The target is a pyridoxamine 5'-phosphate oxidase N-terminal domain-containing protein from Candidatus Schekmanbacteria: MASDDNKRVGFNKEQQVNRPRVAKLLKWEAEKAVAEYLAKHHFLVLGTCEDNIPRTTVLAYASRGTTIYVFTGYTKTVKSIETNPNVSLGIYTELPYHPVQGVNYRGRAEILRQNNPEFVEGWKVFCENPTLSREEPWANMEFLKKMPRGALLLKIIADNVALHDQSREDALVVVWSKED

The starting design is a 94-residue minibinder: SSEMAKILLEVLEIVKKRFSPFIDILEEFGESGKKVEYLGEELSGDELAEEVERYLEFMKFAAEEGGLEQFLEIFEQLVDFAKEVNDKIKEAKK

Here is the predicted structure of the unmutated complex.
């Protein structure tokens, strides 16, 4: 069949087929890759949904492992989370010469108030965000003493994260799931 | 940065003057004995006025120790607080 020789069944298809979409990683390897990506970025787009109406909000964040912390006021976004703690978020890398790189992250948000023991821990993590890690004392523990009730943290815990990185040689996507 | 702090502290004095009538409204509401829900708590007018004062103190700290971005973020939080509370005390007075 002359058309098989000319098209070389599988040269373009074999290159596509020979690289799986999803990386074959152990859970801890996927978690590490996700955590390292999160640690390199400082802003996210948070998706919330209330009454079947989605909302997006751009927020500064810090992370530890796959957990995300956001400092915020008692906004409409936070009120949506009170009724529906399910959230999604996206983060991306702007690269002029590389394929798309970014995360799709689905999880749940918990609203931390100052009387929650976890607030101090979350504030310490948030203060590690380089956009806040200035030489000024804004990002120090004395600042906690000045906070009103309406100064809140969102603690976001991942259920599933897909790290898209088309520059990888082994695959296009790293997937981490809490239930792996 | 000390020049920015001086400017922000001057702006803060204007904010304090503009919020003084609102603090009066909240304290007057406190005399009614009524409460409104905020952040899962039932708060008196006096407790709401205290919250405004904590936002103003938070802005002062940001002006002195932070910067413009932090100052403006806290101011937005104060404005959001005031809008919500004002609506709730109007409803509670009916």
């Amino acid at each position: 069949m002359a058309s098989d020789d000319n098209k070389r069944v599988g040269f373009n298809k074999e290159q596509q087929v020979n690289r799986p979409r999803v990386a074959k990683l152990l859970k801890w390897e996927a978690e590490k890759a996700v955590a390292e990506y999160l640690a390199k970025h400082h802003f996210l787009v948070l998706g919330t949904c209330e009454d079947n109406i989605p909302r997006t909000t751009v927020l500064a964040y810090a992370s530890r492992g796959t957990t995300i912390y956001v400092f915020t006021g008692y906004t409409k976004t936070v009120k949506s989370i009170e009724t529906n703690p399910n959230v999604s978020l996206g983060i991306y890398t702007e690269l002029p010469y590389h394929p798309v790189q970014g995360v799709n992250y689905r999880g749940r948000a918990e609203i931390l108030r100052q009387n929650n023991p976890e607030f101090v821990e979350g504030w310490k993590v948030f203060c590690e965000n380089p956009t806040l890690s200035r030489e000024e004392p804004w990002a120090n523990m004395e600042f906690l003493k000045k906070m009103p009730r309406g100064a809140l943290l969102l603690k976001i815990i991942a259920d599933n994260v897909a790290l898209h990185d088309q520059s990888r040689e082994d695959a296009l996507v790293v997937v981490w799931s809490k239930e792996d | 940065s000390s020049e920015m702090a001086k400017i922000l502290l001057e702006v803060l004095e204007i904010v304090k003057k503009r919020f003084s009538p609102f603090i009066d409204i909240l304290e007057e509401f406190g005399e009614s004995g009524k409460k409104v829900e905020y952040l899962g708590e039932e708060l008196s007018g006096d407790e709401l006025a205290e919250e405004v004062e904590r936002y103003l103190e938070f802005m002062k700290f940001a002006a002195e120790e932070g910067g413009l971005e932090q100052f403006l973020e806290i101011f937005e939080q104060l404005v959001d607080f005031a809008k919500e509370v004002n609506d709730k005390i109007k409803e509670a007075k009916k």

The site includes target residues F71 to Y74, W138, and the stretch from F143 to G150. The binder covers it with its second and third helices and two short strands. All structures and binding effects described here come from calculation, not experiment.

## E57N/E64N

E57N/E64N, both in helix 2, gives a predicted gain and is carried forward. Position 57 gives up a salt bridge to target K146 but still touches it and adds F143, while N64 reaches target W138, which E64 did not. The pose also shifts, so neither mutation can be credited alone.

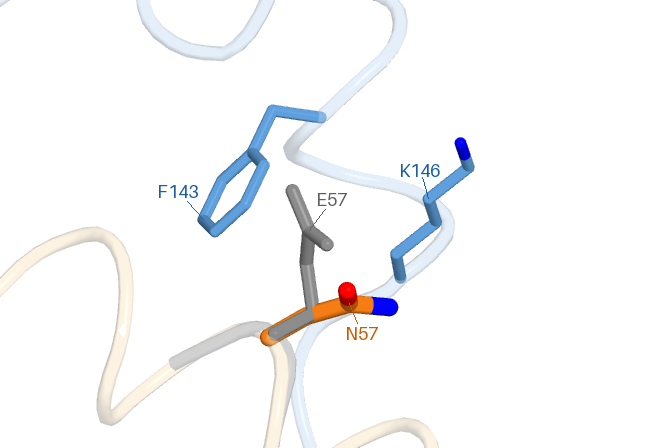
E57N beside target F143 and K146 (blue), with the old side chain (gray) laid onto the new pose and the new one in orange. In every panel, a dashed line is a polar contact in that particular model; the text follows the consensus of the predictions, so the two can differ.

## L39M/L43A

L39M/L43A scores below the best design so far. Loop residue 39 still rests against target R149, but the short alanine in strand 2 hardly reaches it, and binder E51 loses its salt bridge there. Thinner packing around the arginine may be responsible.

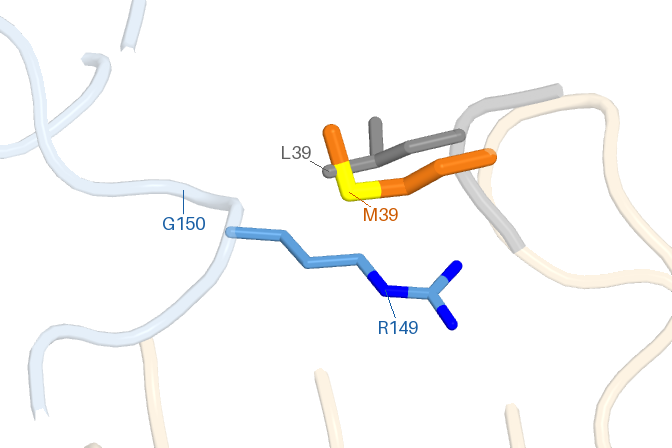
L39M with target R149 and G150.

## E51W/Q70Y

E51W/Q70Y is strongly disfavored by the calculation, which finds no reliable binding mode. E51, in helix 2, paired with target R149, and Q70, in helix 3, hydrogen-bonded to the backbone of target A60 and F71. Bulky rings probably fit poorly in one or both places.

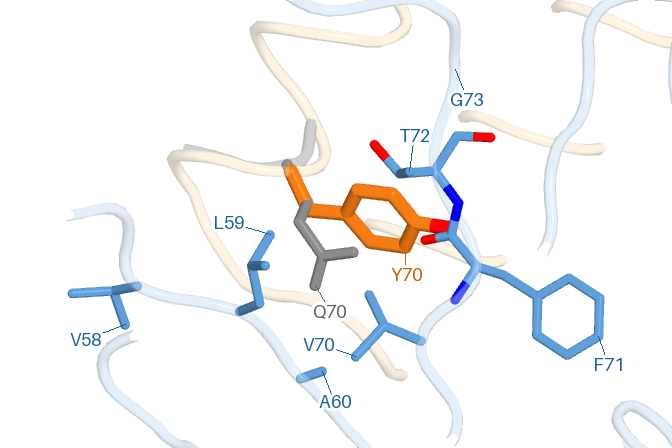
Q70Y, laid onto the earlier design's pose, with target V58 to A60 and V70 to G73.

## E41Q/Y55L

E41Q/Y55L is expected to be a weaker binder. In strand 2, a salt bridge to target R149 becomes a neutral hydrogen bond, while in helix 2 leucine takes over tyrosine's contact with target P148. The cost could lie in the missing charge or the missing ring.

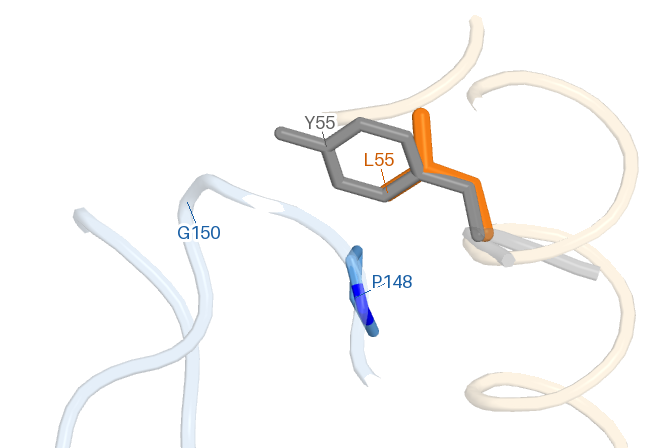
Y55L with target P148 and G150.

## L43F/N57R

A large predicted loss follows L43F/N57R. The phenylalanine stays against target R149, but the arginine lets go of target F143 and K146, perhaps repelled by the lysine. Binder E51 also loses its salt bridge, and binder N64 its contact with target W138.

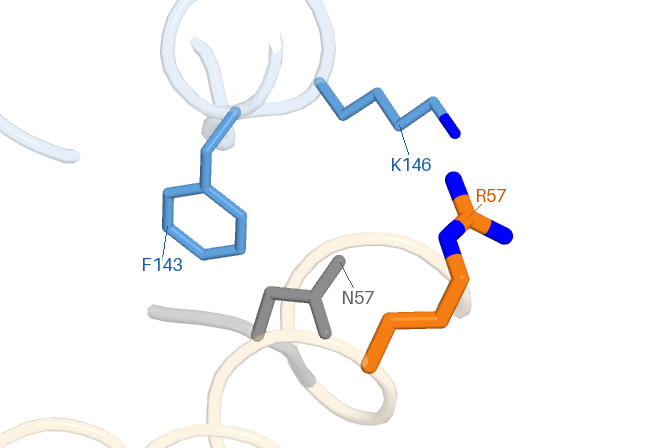
N57R with target F143 and K146.

## E41R/Q77Y

E41R/Q77Y scores far below the best design so far, and its placement is uncertain. Position 41 now has the same charge as its former partner, target R149. In helix 3, a ring replaces a glutamine that hydrogen-bonded to the backbone of target Y74. Either repulsion or crowding is plausible.

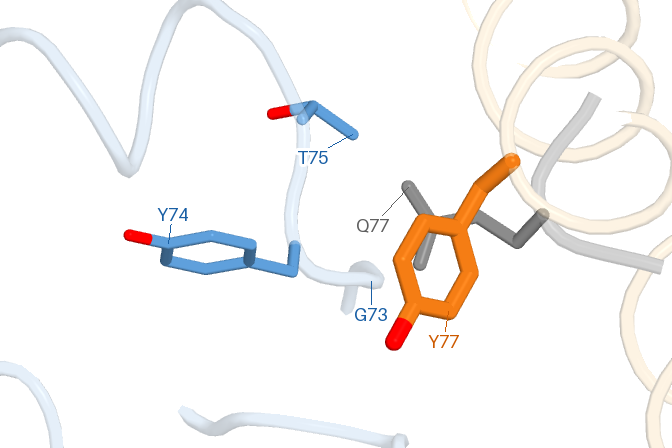
Q77Y with target G73, Y74 and T75.

## E51Y/R54Q

E51Y/R54Q is predicted to be very harmful, with no dependable complex. These helix 2 neighbors held the target backbone, E51 at R149 and R54 at M147. Replacing both probably loosens the grip on that loop.

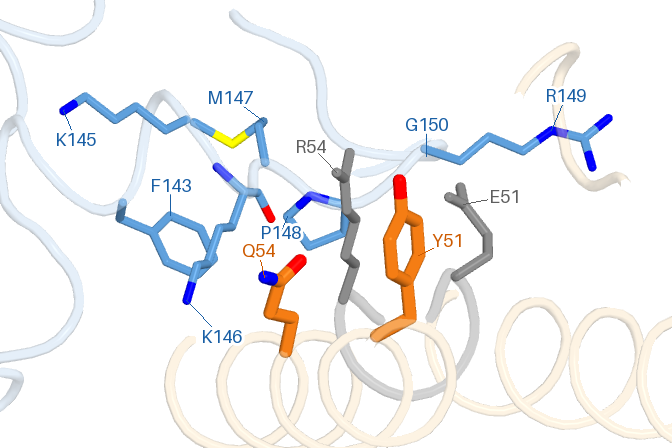
E51Y/R54Q with target F143 and K145 to G150.

## R54Y/F58H

The calculation strongly disfavors R54Y/F58H and cannot settle on a pose. Besides removing the arginine, the mutant puts a smaller, polar ring where binder F58 lay among target F71, T72, P148 and A151, a mostly nonpolar patch likely to suit histidine poorly.

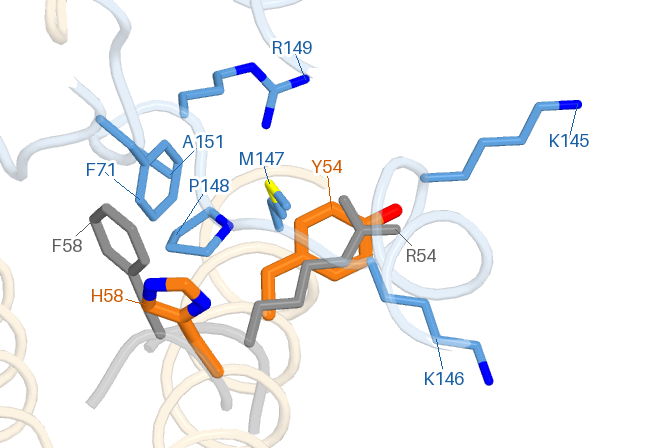
R54Y/F58H with target F71, K145 to R149, and A151.

## E27K/E73D

E27K/E73D scores above the best design so far and replaces it. Position 27, in helix 1, has no lasting target contact before or after, and position 73, in helix 3, keeps touching target T75. These contacts do not explain the gain, though repacking may contribute: binder F58, F61 and A62 pick up target F143, A139 and F71, respectively, while some other contacts lapse.

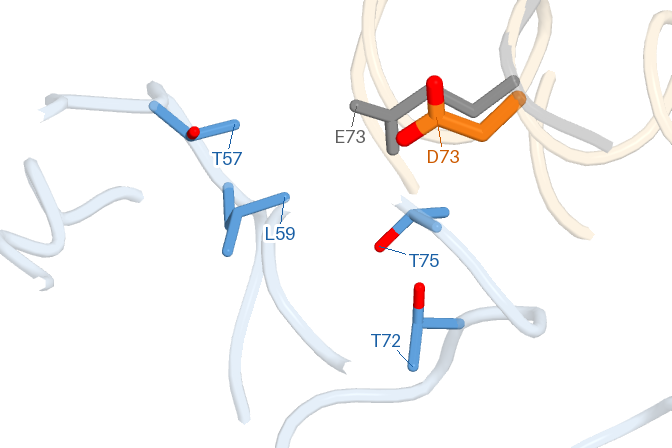
E73D with target T57, L59, T72 and T75.

## E41H/K60L

E41H/K60L brings a large predicted loss. Histidine touches target R149 without a salt bridge, and leucine, in helix 2, only grazes the target W138 that lysine lay against. The packing just gained by binder F58, F61 and A62 also disappears.

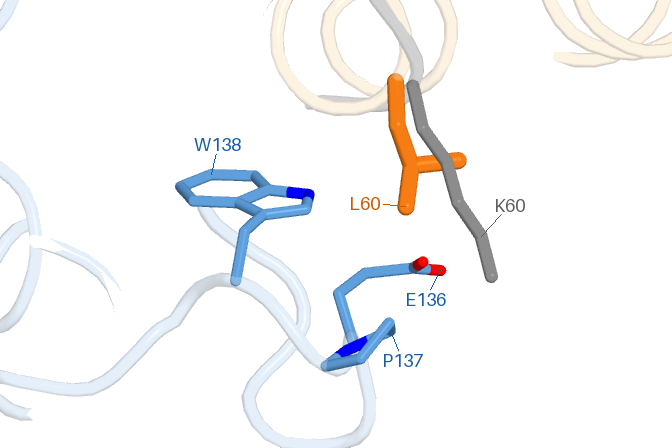
K60L with target E136, P137 and W138.

## R54K/Q70M

R54K/Q70M is expected to be a much weaker binder. Lysine keeps the charge but loses the hydrogen bond to target M147. Methionine cannot reproduce glutamine's bonds to target A60 and F71, and touches L132 instead. The pose shifts, suggesting that these backbone bonds help position the binder.

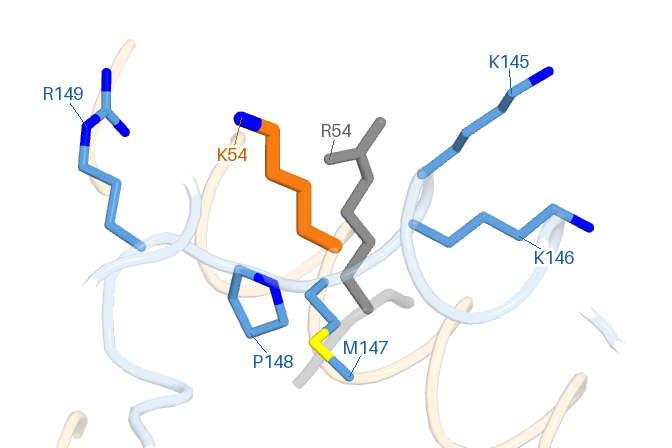
R54K with target K145 to R149.

## G67T/Q77S

G67T/Q77S is favored by the calculation and becomes the best design so far. In the loop before helix 3, glycine scarcely met the target; threonine packs against target F43, V58, L59 and A60 and hydrogen-bonds to the V58 backbone. Serine loses contact with target G73 but keeps the bond to Y74. Filling the space at 67 is the likelier cause, though it is not tested alone.

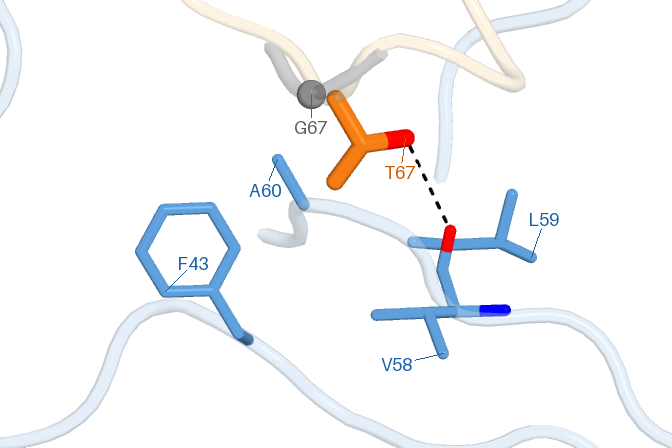
G67T with target F43, V58, L59 and A60.

## E47D/E51N

E47D/E51N, in helix 2, is predicted to be harmless but no better, and is not kept. Position 47 remains at the fringe of target R149. N51 loses the salt bridge yet retains the hydrogen bond to that arginine's backbone, suggesting that the bond matters more here than the charge.

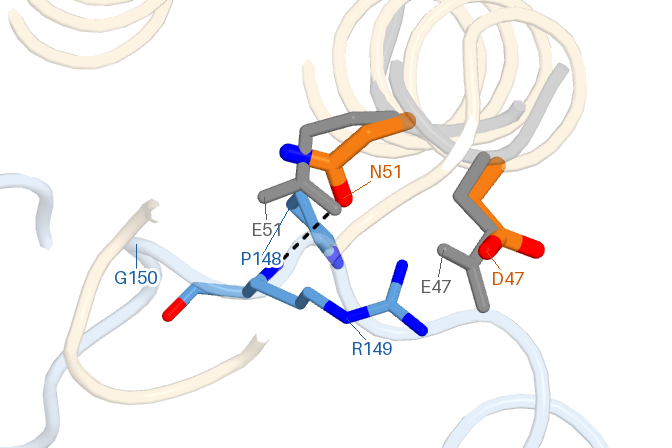
E47D/E51N with target P148, R149 and G150.

## R54Y/F58W

R54Y/F58W scores far below the best design so far. Tyrosine preserves the packing along target K146 to P148 but loses the backbone bonds to K145 and M147. Tryptophan adds target T72 and G73 while giving up M147. The extra bulk apparently cannot replace those bonds, and may itself fit badly.

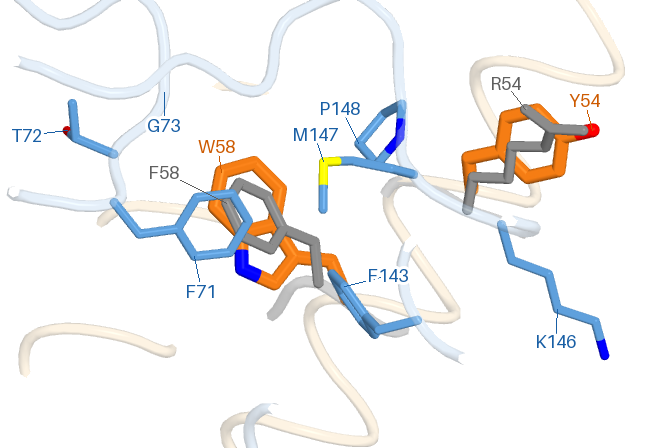
R54Y/F58W with target F71 to G73, F143, and K146 to P148.

## E51T/S77Q

E51T/S77Q is predicted to be very harmful. Threonine makes no lasting target contact, so the bond to the target R149 backbone goes, along with the salt bridge. Glutamine bonds to target G150 as well as Y74 and was present in earlier best designs, making position 51 the likelier cause.

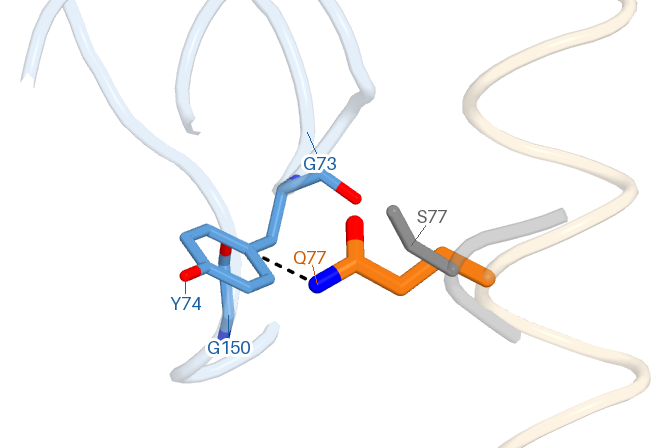
S77Q with target G73, Y74 and G150.

## E69K/D73N

A large predicted loss accompanies E69K/D73N, which removes two acids from helix 3. Position 69 trades contact with target T57 for a backbone bond to V58, and position 73 leaves target T75. The pose shifts, pulling binder F61 off target F71. Neither acid had a salt bridge to the target, so any role of charge is unclear.

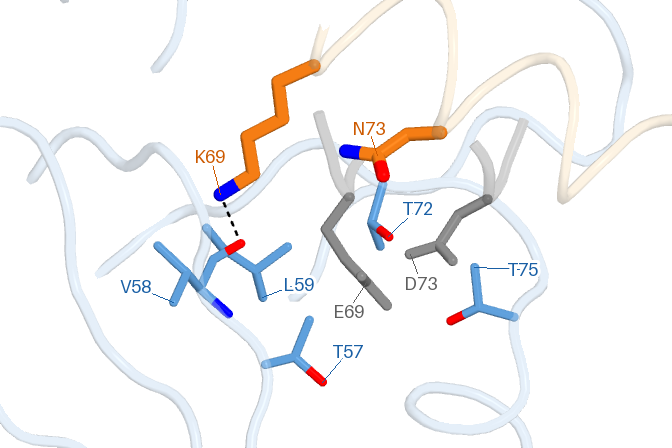
E69K/D73N with target T57 to L59, T72 and T75.

## E41D/N57D

E41D/N57D scores about level with the best design so far and is set aside. The shorter acid at 41 still forms the salt bridge to target R149. Position 57, by now only brushing target F143 and K146, stays marginal as aspartate.

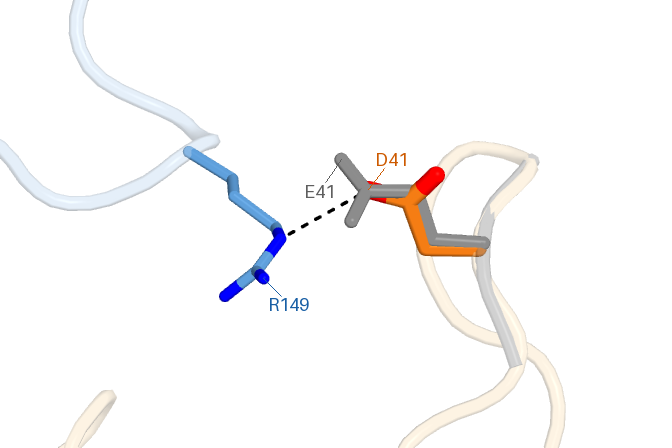
E41D with target R149.

## F58Y/S77Q

F58Y/S77Q is disfavored by the calculation. Tyrosine adds a hydrogen bond to the backbone of target T72 but loses F143, while glutamine again reaches target G150. The new bonds bring no net benefit, possibly because a hydroxyl disturbs the nonpolar packing at 58.

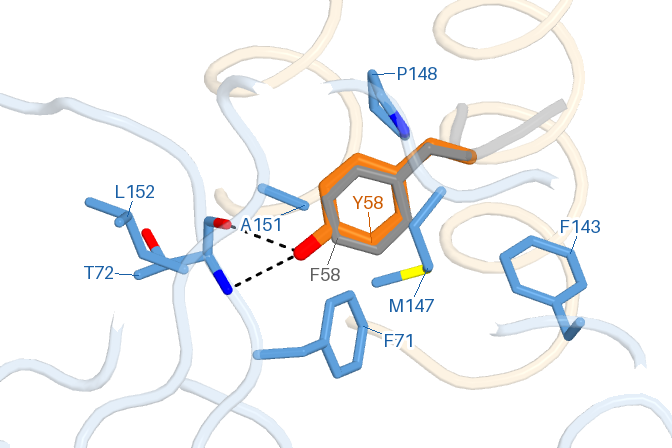
F58Y with target F71, T72, F143, M147, P148 and A151.

## The resulting design

The best design overall carries E27K/E57N/E64N/G67T/E73D/Q77S. It scores far above the start, and its interface is predicted with confidence: SSEMAKILLEVLEIVKKRFSPFIDILKEFGESGKKVEYLGEELSGDELAEEVERYLNFMKFAANEGTLEQFLDIFESLVDFAKEVNDKIKEAKK

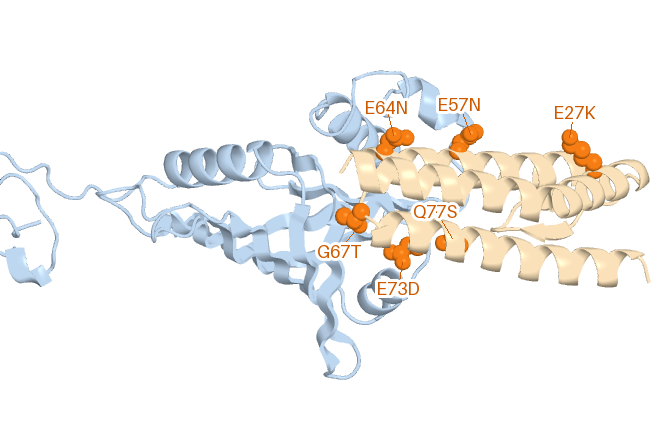
The final complex, with the target pale blue, the binder pale orange, and side chains that differ from the start as orange spheres.

Because the mutations come in pairs, preferences at single positions are inferences. The predictions favor a nonpolar center, with binder F58 against target F71, F143, M147 and P148, and binder F61 against target F71, W123 and W138. Around target R149 they favor an acid at binder position 41, leucine at 43, and glutamate or asparagine at 51 to bond with the backbone.

Other bonds to the target backbone come from binder R54, Q70, a small polar residue at 77, and T67, which also packs against the target's strands. The favored design further keeps binder K60 and N64 against target W138, and acids at 69 and 73.

The calculations argue against losing the negative charge at 41, placing rings at 51, 70 or 77, or putting arginine at 57 near target K146. Even conservative replacements of binder R54 or F58 appear only in mutants with predicted losses.